The target is a phage protein of the NinX family, from Paraburkholderia: MYVDELKGAWLDYWVGRAEGDSNLKMPLESAPDRKYSSDAALAKPIIDRQRIYIGSICDAELGNQSIACIGETDGRHLPLSADCFCLGDTDLEAAMRCYVYRTYGPDVA

The starting binder is a nanobody: QVQLVESGGGLVQAGGSLRLSCTASGRTDDLSNMAWFRQAPGKEREFLATVILRYGLPYYMDSVKGRFTISRDKGKNTVYLQMDSLKPEDTAVYYCTAHEGYPDGKEYWGQGTQVTVSS

Here is the predicted structure of the unmutated complex.
């Protein structure tokens, strides 16, 4: 499953795996307990720790999207260089995809 | 290892245009993006633009939107920076960079190419 396809319960599952959460279950019957991609209190520590920058784009084909990346900052929250770019419909979706990408690569098994 | 070679720099009059090229070679399969930076004399390096290789999507700093365009060829190993309406303040050494997003986030830099814009 490509990172760009992860959303909702599946994205929350893979973030939970990256965090080392115990007793995770594939979200076939029920959603994961920790909803990283929709709960800012859960996502913010990851965003801060991984130095994830979140922005927005407006593209003729893609429309309005959130964009996240990992980069160096000079303390002004602007990247001096950046990688692991991911798009999302929301800031948290983009940021959590970015974390999964950095942890597992662009294609999760 | 990834090696980056820039070309296309030179001397140009204000209002003119230049197109920079950067070719990546070596193990390029894991690159997430390629980008351009510049450094003017006595100033810190400045990020300008990146192309996100997975999406073919450019992303620009506000300082260069509308004047500079980043693009890549169909082969995916070469990126370009088209610079239009050049000003003397665009005089700098321009660097190509490439980044692996996974696993280590390795960053690669070219040697740089000089751009000089005369008034």
């Amino acid at each position: 499953m490509y990172v760009d396809e992860l959303k909702g319960a599946w994205l929350d599952y893979w973030v939970g795996r990256a965090e080392g959460d115990s007793n995770l279950k594939m979200p076939l019957e029920s959603a994961p307990d920790r909803k990283y991609s929709s709960d800012a209190a859960l996502a913010k520590p990851i965003i801060d720790r991984q130095r994830i920058y979140i922005g927005s784009i407006c593209d003729a084909e893609l429309g309005n999207q959130s964009i996240a990346c990992i980069g160096e900052t000079d303390g002004r929250h602007l990247p001096l260089s950046a990688d692991c770019f991911c798009l999302g419909d929301t800031d948290l979706e983009a940021a959590m995809r970015c974390y999964v990408y950095r942890t597992y690569g662009p294609d999760v098994a | 290892q990834v090696q980056l070679v820039e070309s296309g720099g030179g001397l140009v009059q204000a209002g003119g245009s230049l197109r920079l090229s950067c070719t990546a070679s070596g193990r390029t399969d894991d690159l997430s993006n390629m980008a351009w930076f510049r450094q003017a004399p006595g100033k810190e390096r400045e990020f300008l633009a990146t192309v996100i290789l997975r999406y073919g999507l450019p992303y620009y700093m506000d300082s260069v939107k509308g004047r500079f365009t980043i693009s890549r060829d169909k082969g995916k190993n070469t990126v370009y920076l088209q610079m239009d309406s050049l000003k003397p303040e665009d005089t700098a050494v321009y660097y190509c960079t490439a980044h692996e997003g996974y696993p280590d986030g390795k960053e690669y830099w070219g040697q740089g190419t000089q751009v000089t814009v005369s008034s």

The site centres on the target's Leu80 to Leu87, a stretch of strand and loop that includes acidic Asp83 and aromatic Phe85. Around it lie the target's hydrophobic Ile57, Leu62 and Ile67, and its helical Asp4 and Tyr101 to Tyr104. Numbering is sequential along each chain and follows no antibody scheme. All structures and outcomes here are computed, not measured.

We begin with asparagine in place of the binder's Thr50, tryptophan for Leu57, histidine for Tyr59 and leucine for Gly101. The call is that predicted binding is far down from the start. The original CDR2 residues rest on the target's hydrophobic side chains, while Gly101 in CDR3 hydrogen-bonds through its backbone to target Arg102. The variant cannot be placed reliably, so the culprit is unclear.

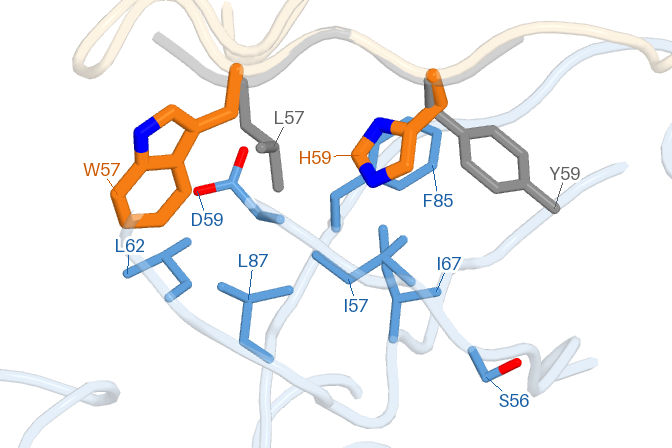
Trp57 and His59 laid onto the earlier pose near target Ile57, Ile67 and Leu87, with old side chains gray, new ones orange and the target's blue. Throughout, dashed lines are the polar contacts of just the one model drawn; some don't hold up in repeat predictions, and the text doesn't count them.

Introduced into the binder, arginine in place of Tyr55 and tyrosine in place of His99 badly compromise expected affinity. Tyr55 in CDR2 meets target Asp4 and Leu87, and His99 in CDR3 lies against target Asp83. Arginine might seem a natural partner for Asp4, but no convincing complex emerges.

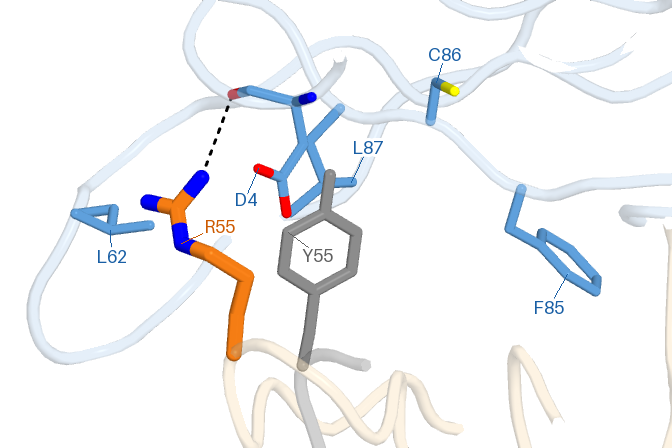
Arginine in place of Tyr55, near target Asp4 and Leu87.

Threonine in place of Ser32 in CDR1, with isoleucine for Thr50, probably makes a worse binder, by the prediction. Although more hydrophobic, Ile50 only grazes target Phe85, where threonine packs. Thr32 stays loosely engaged, and Gly101 loses its bond to target Arg102.

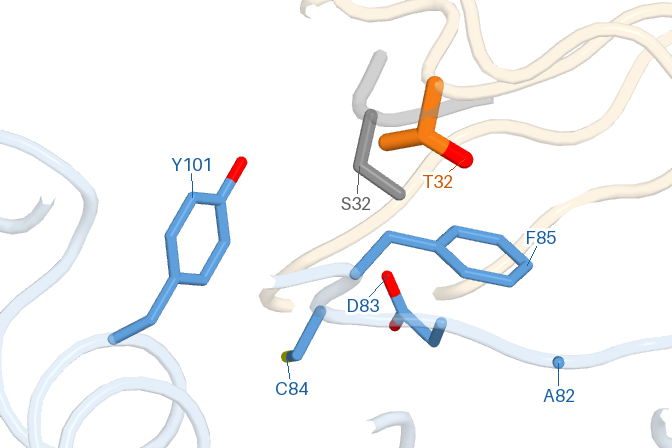
Threonine in place of Ser32, near target Asp83, Phe85 and Tyr101.

In modelled binding, isoleucine in place of Tyr55 and valine in place of Tyr59 make the nanobody superior to the start. Ile55 keeps target Leu87 but gives up Asp4, and Val59 just brushes target Ile67. These thinner contacts do not explain the gain. Both mutations carry forward.

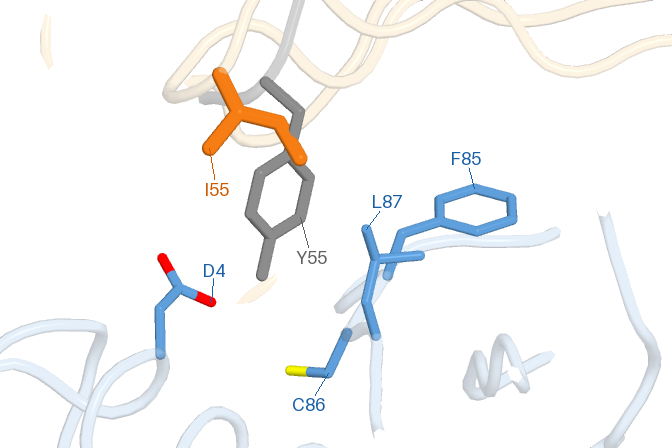
Isoleucine in place of Tyr55, near target Asp4 and Leu87.

The next step puts aspartate in place of Ser32, isoleucine for Leu57, alanine for Glu100 and serine for Gly105. As a result, predicted affinity is gained. Where Ser32 simply leans on target Tyr101, Asp32 hydrogen-bonds to it and to the backbone of target Cys84 and Phe85, a fitting role for a carboxylate. In CDR3, Ser105 adds a hydrogen bond to target Asp83, Ala100 stays peripheral, and Pro103's backbone now bonds to target Arg102. The binder's Ile57 sits against target Leu62 and Leu87. The credit cannot be divided, and all four mutations carry forward.

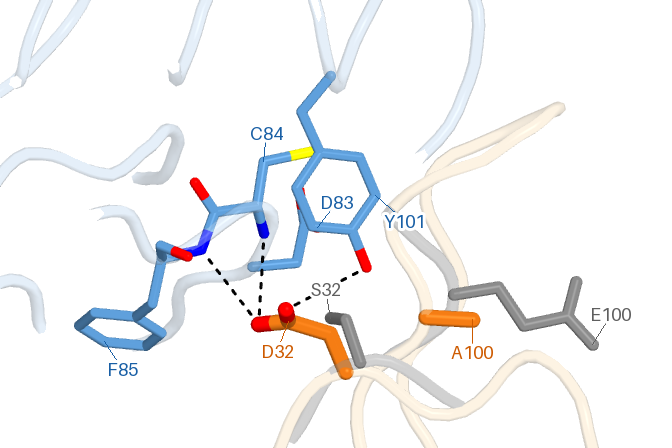
Aspartate for Ser32 and alanine for Glu100, near target Asp83, Cys84, Phe85 and Tyr101.

A mutant with arginine in place of Asp32, valine for Ile55, isoleucine for Asp104 and aspartate for Ser105 is classed as sharply reducing computed affinity. It has no dependable pose. Plausibly, arginine cannot accept the bonds that Asp32 does, and Asp105 repels target Asp83.

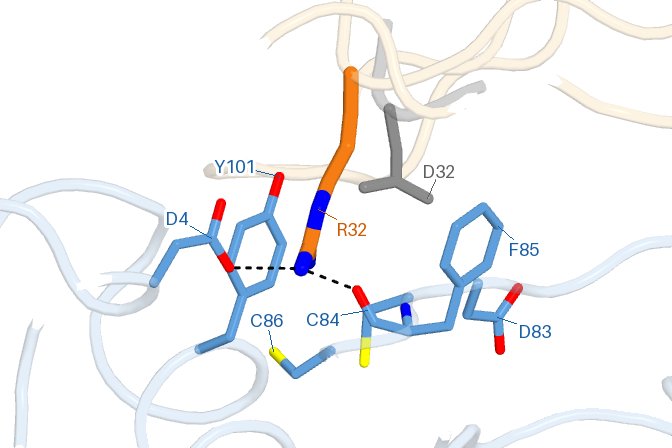
Arginine in place of Asp32, near target Cys84, Phe85 and Tyr101.

For threonine in place of Asp32 and glycine in place of Pro103, predicted binding is far down. Thr32 loses aspartate's hydrogen bonds and hardly reaches target Tyr101. The backbone bonds from CDR3 to target Arg102 also vanish, perhaps because glycine loosens the loop.

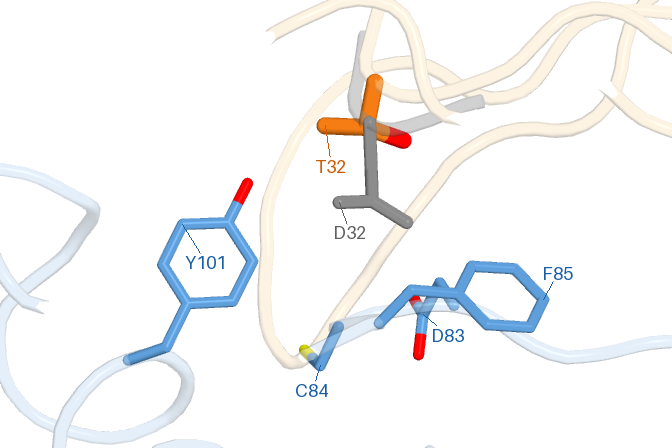
Threonine in place of Asp32, near target Cys84, Phe85 and Tyr101.

Introducing methionine in place of Asp32, valine for His99, asparagine for Tyr102 and tyrosine for Ser105 severely compromises expected affinity. The new contacts are uncertain, but the mutations remove the hydrogen-bonding groups of Asp32 and Ser105, along with the ring that covers target Tyr101 and Thr103 to Gly105.

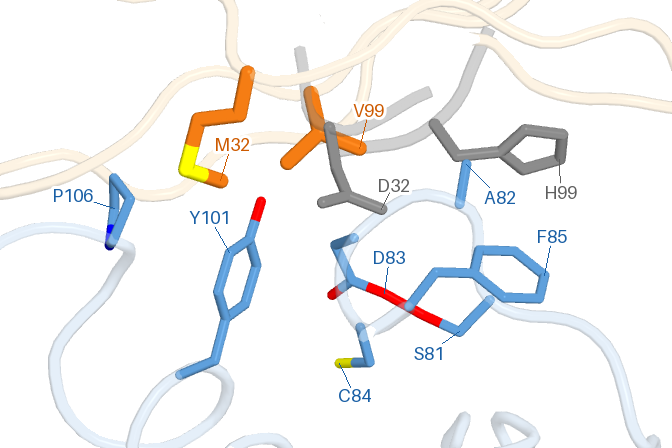
Methionine for Asp32 and valine for His99, near target Ser81 to Phe85.

Serine in place of Val59 with aspartate in place of Glu107 is predicted to make a much worse binder, with no settled pose. Serine may be too polar for target Ile57, and aspartate too short to keep glutamate's hydrogen bond from CDR3 to target Ser81.

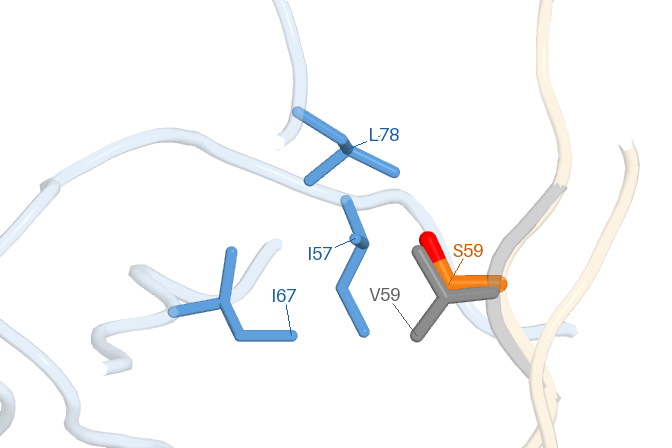
Serine in place of Val59, laid onto the earlier pose near target Ile57, Ile67 and Leu78.

In modelled binding, glutamine in place of Arg54 and glycine in place of Val59 leave the nanobody far inferior to the best design so far. Arg54 in CDR2 forms a salt bridge with target Asp4 and bonds to the backbone of target Phe85. No reliable structure results, but neutral glutamine cannot make that bridge, and glycine has no side chain to offer target Ile57.

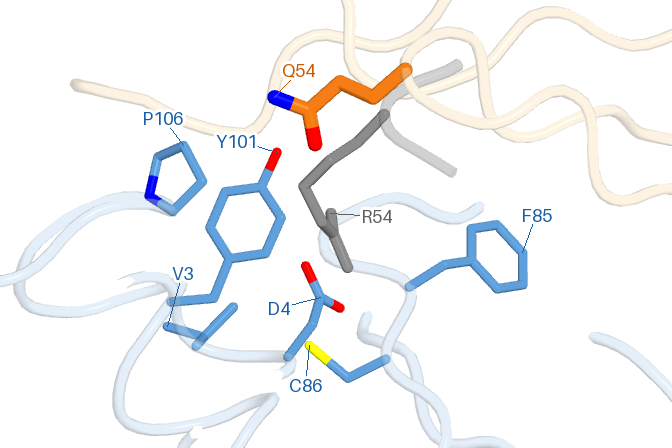
Glutamine in place of Arg54, laid onto the earlier pose near target Asp4, Phe85 and Tyr101.

With proline in place of Asn33 in CDR1 and methionine in place of Ala100, predicted affinity falls. Pro33 still meets target Phe85 but lacks asparagine's bond to the backbone of target Ala82, and neighbouring Asp32 lets go of target Cys84. Met100, like alanine, only skims target Asp83.

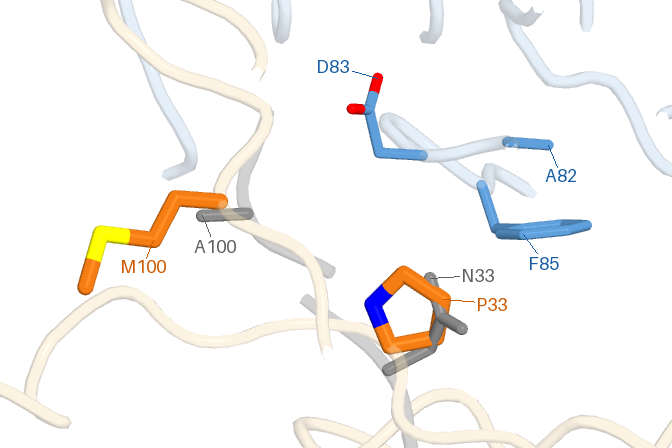
Proline for Asn33 and methionine for Ala100, near target Ala82, Asp83 and Phe85.

The mutant with tryptophan in place of Tyr102 and glutamine in place of Asp104 is classed as roughly neutral for computed affinity. Trp102 keeps most of tyrosine's packing and bonds to the backbone of target Thr103, possibly offsetting Pro103's lost bond to target Arg102. The binder's position 104 remains on the fringe.

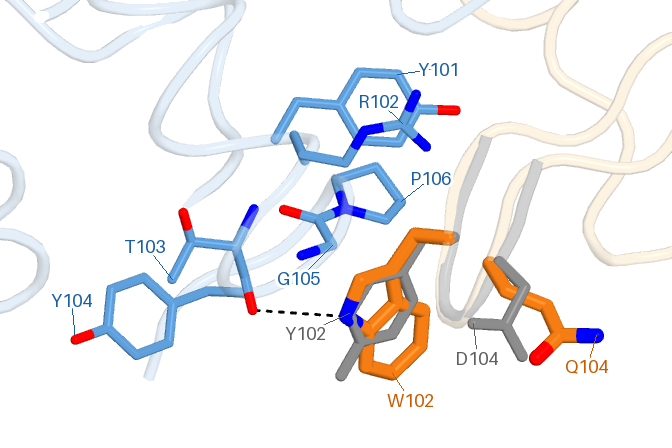
Tryptophan for Tyr102 and glutamine for Asp104, near target Tyr101 to Pro106.

Next come glutamine in place of Asn33, leucine for Ile52, valine for Pro103 and glutamate for Asp104. Predicted binding is steeply down, and the nanobody finds no clear position. Asn33 and CDR2's Ile52 both press on target Phe85, so even conservative swaps may spoil the fit, though losing the proline could matter too.

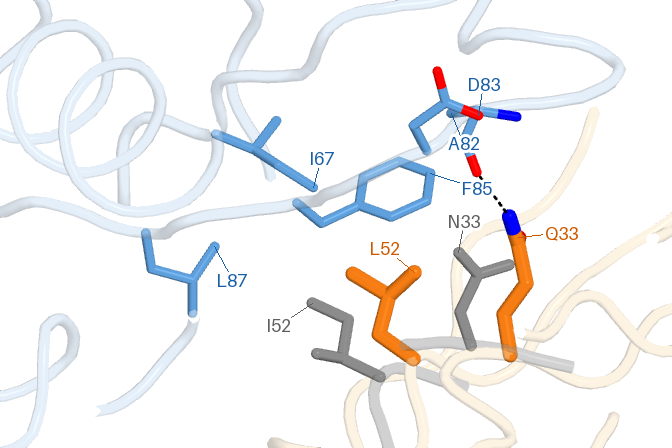
Glutamine for Asn33 and leucine for Ile52, near target Ala82 and Phe85.

Introduced together, phenylalanine in place of both Asn33 and Ile52, isoleucine for Asp104 and tyrosine for Glu107 greatly weaken expected affinity. Without a trustworthy pose, we can only suspect that the rings crowd target Phe85 and disrupt the bonds to target Ala82 and Ser81.

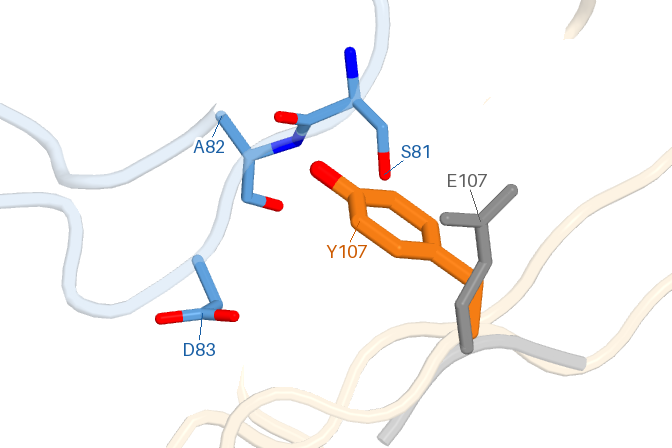
Tyrosine in place of Glu107, laid onto the earlier pose near target Ser81 to Asp83.

Glutamate in place of Ile52, tyrosine for Gly101, phenylalanine for Tyr102 and asparagine for Asp104 give what is predicted to be a far worse binder. Its geometry is unresolved. A charge beside target Phe85 could be costly, as could bulk where glycine's backbone approaches target Arg102.

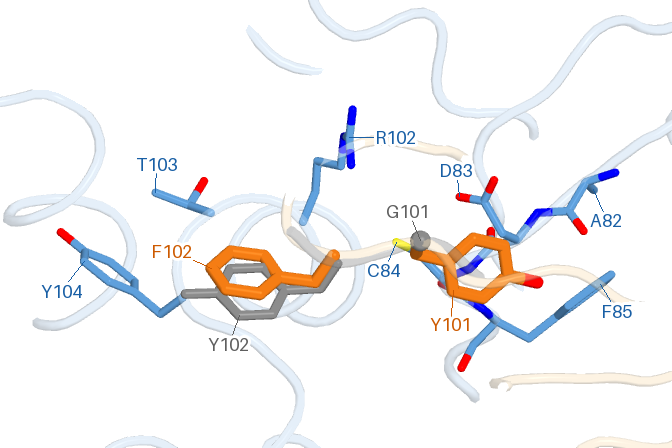
Tyrosine for Gly101 and phenylalanine for Tyr102, laid onto the earlier pose near target Asp83 and Arg102 to Tyr104.

In computed binding, leucine in place of Asn33 and valine in place of Arg54 make the nanobody much inferior to the best design so far. No credible complex appears. Neither hydrocarbon side chain can supply the old hydrogen bond to target Ala82 or the salt bridge to target Asp4.

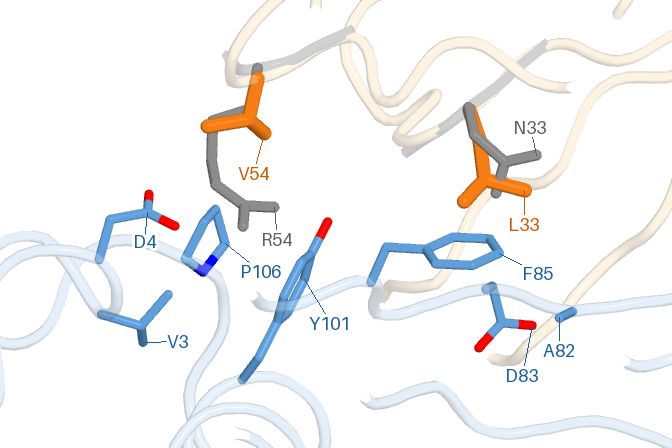
Leucine for Asn33 and valine for Arg54, laid onto the earlier pose near target Asp4, Ala82 and Phe85.

Another step restores serine in place of Asp32, leucine for Ile57 and tyrosine for Val59, and adds lysine for Glu107. As a result, much predicted affinity is lost. Ser32 lacks aspartate's hydrogen bonds, Leu57 shifts from target Leu62 and Leu87 to target Ile57, and Tyr59 merely grazes target Leu78. Lys107 trades the hydrogen bond to target Ser81 for a salt bridge with target Glu72, apparently too little compensation.

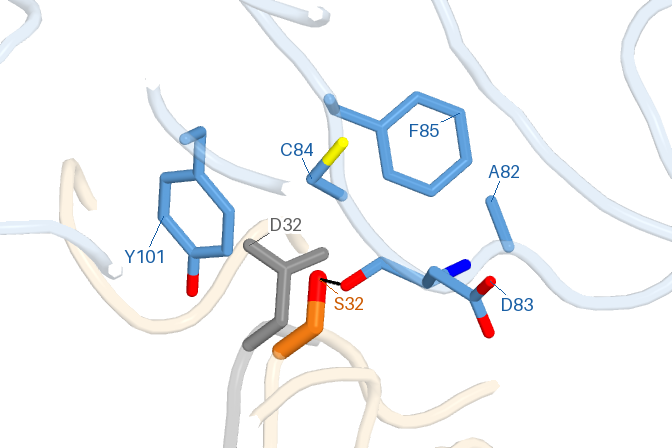
Serine in place of Asp32, near target Cys84, Phe85 and Tyr101.

Isoleucine in place of Asn33 with leucine in place of Gly101 is classed as strongly reducing modelled affinity. The pose is uncertain, but isoleucine cannot copy asparagine's bond to target Ala82, and leucine may distort the backbone that meets target Arg102.

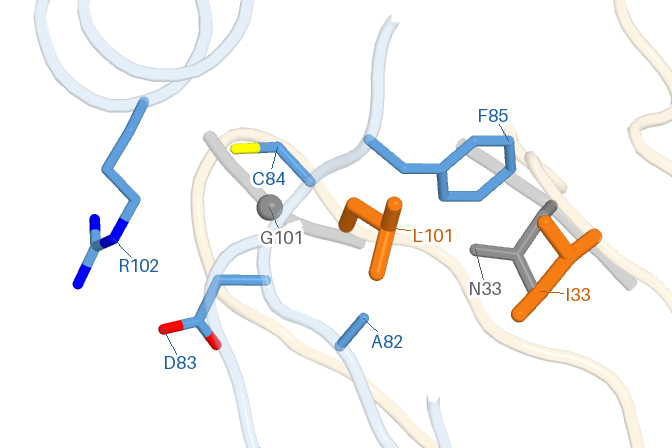
Isoleucine for Asn33 and leucine for Gly101, near target Ala82, Phe85 and Arg102.

The best design overall comes from the fifth step and is predicted to bind far better than the start, through a confidently modelled interface. It carries Asp32, Ile55, Ile57, Val59, Ala100 and Ser105: QVQLVESGGGLVQAGGSLRLSCTASGRTDDLDNMAWFRQAPGKEREFLATVILRIGIPVYMDSVKGRFTISRDKGKNTVYLQMDSLKPEDTAVYYCTAHAGYPDSKEYWGQGTQVTVSS

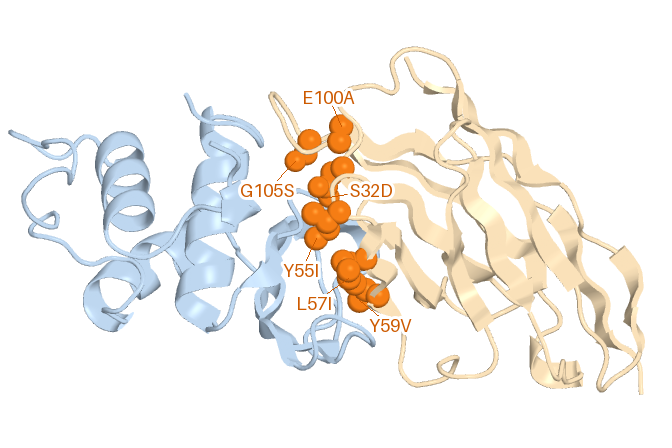
The final complex, with the target pale blue, the binder pale orange and the side chains that differ from the start as orange spheres.

For this target, the predictions favor compact polar side chains along its Ala82 to Phe85: the binder's Asp32 and Asn33 bonding to backbone, and Ser105 to target Asp83. They also favor keeping Arg54 opposite target Asp4 and Glu107 opposite target Ser81. Modest, branched side chains suit the hydrophobic patch, with Thr50 and Ile52 on target Phe85, and Ile55, Ile57 and Val59 across target Leu87, Leu62 and Ile57. In CDR3, Gly101 and Pro103 present backbone to target Arg102, with tyrosine or tryptophan between them.

The predictions discourage replacing the binder's Asp32, Asn33 or Arg54, adding bulk at position 101, or trimming Val59 to serine or glycine. Every step changes several residues, so these preferences are inferred from combinations.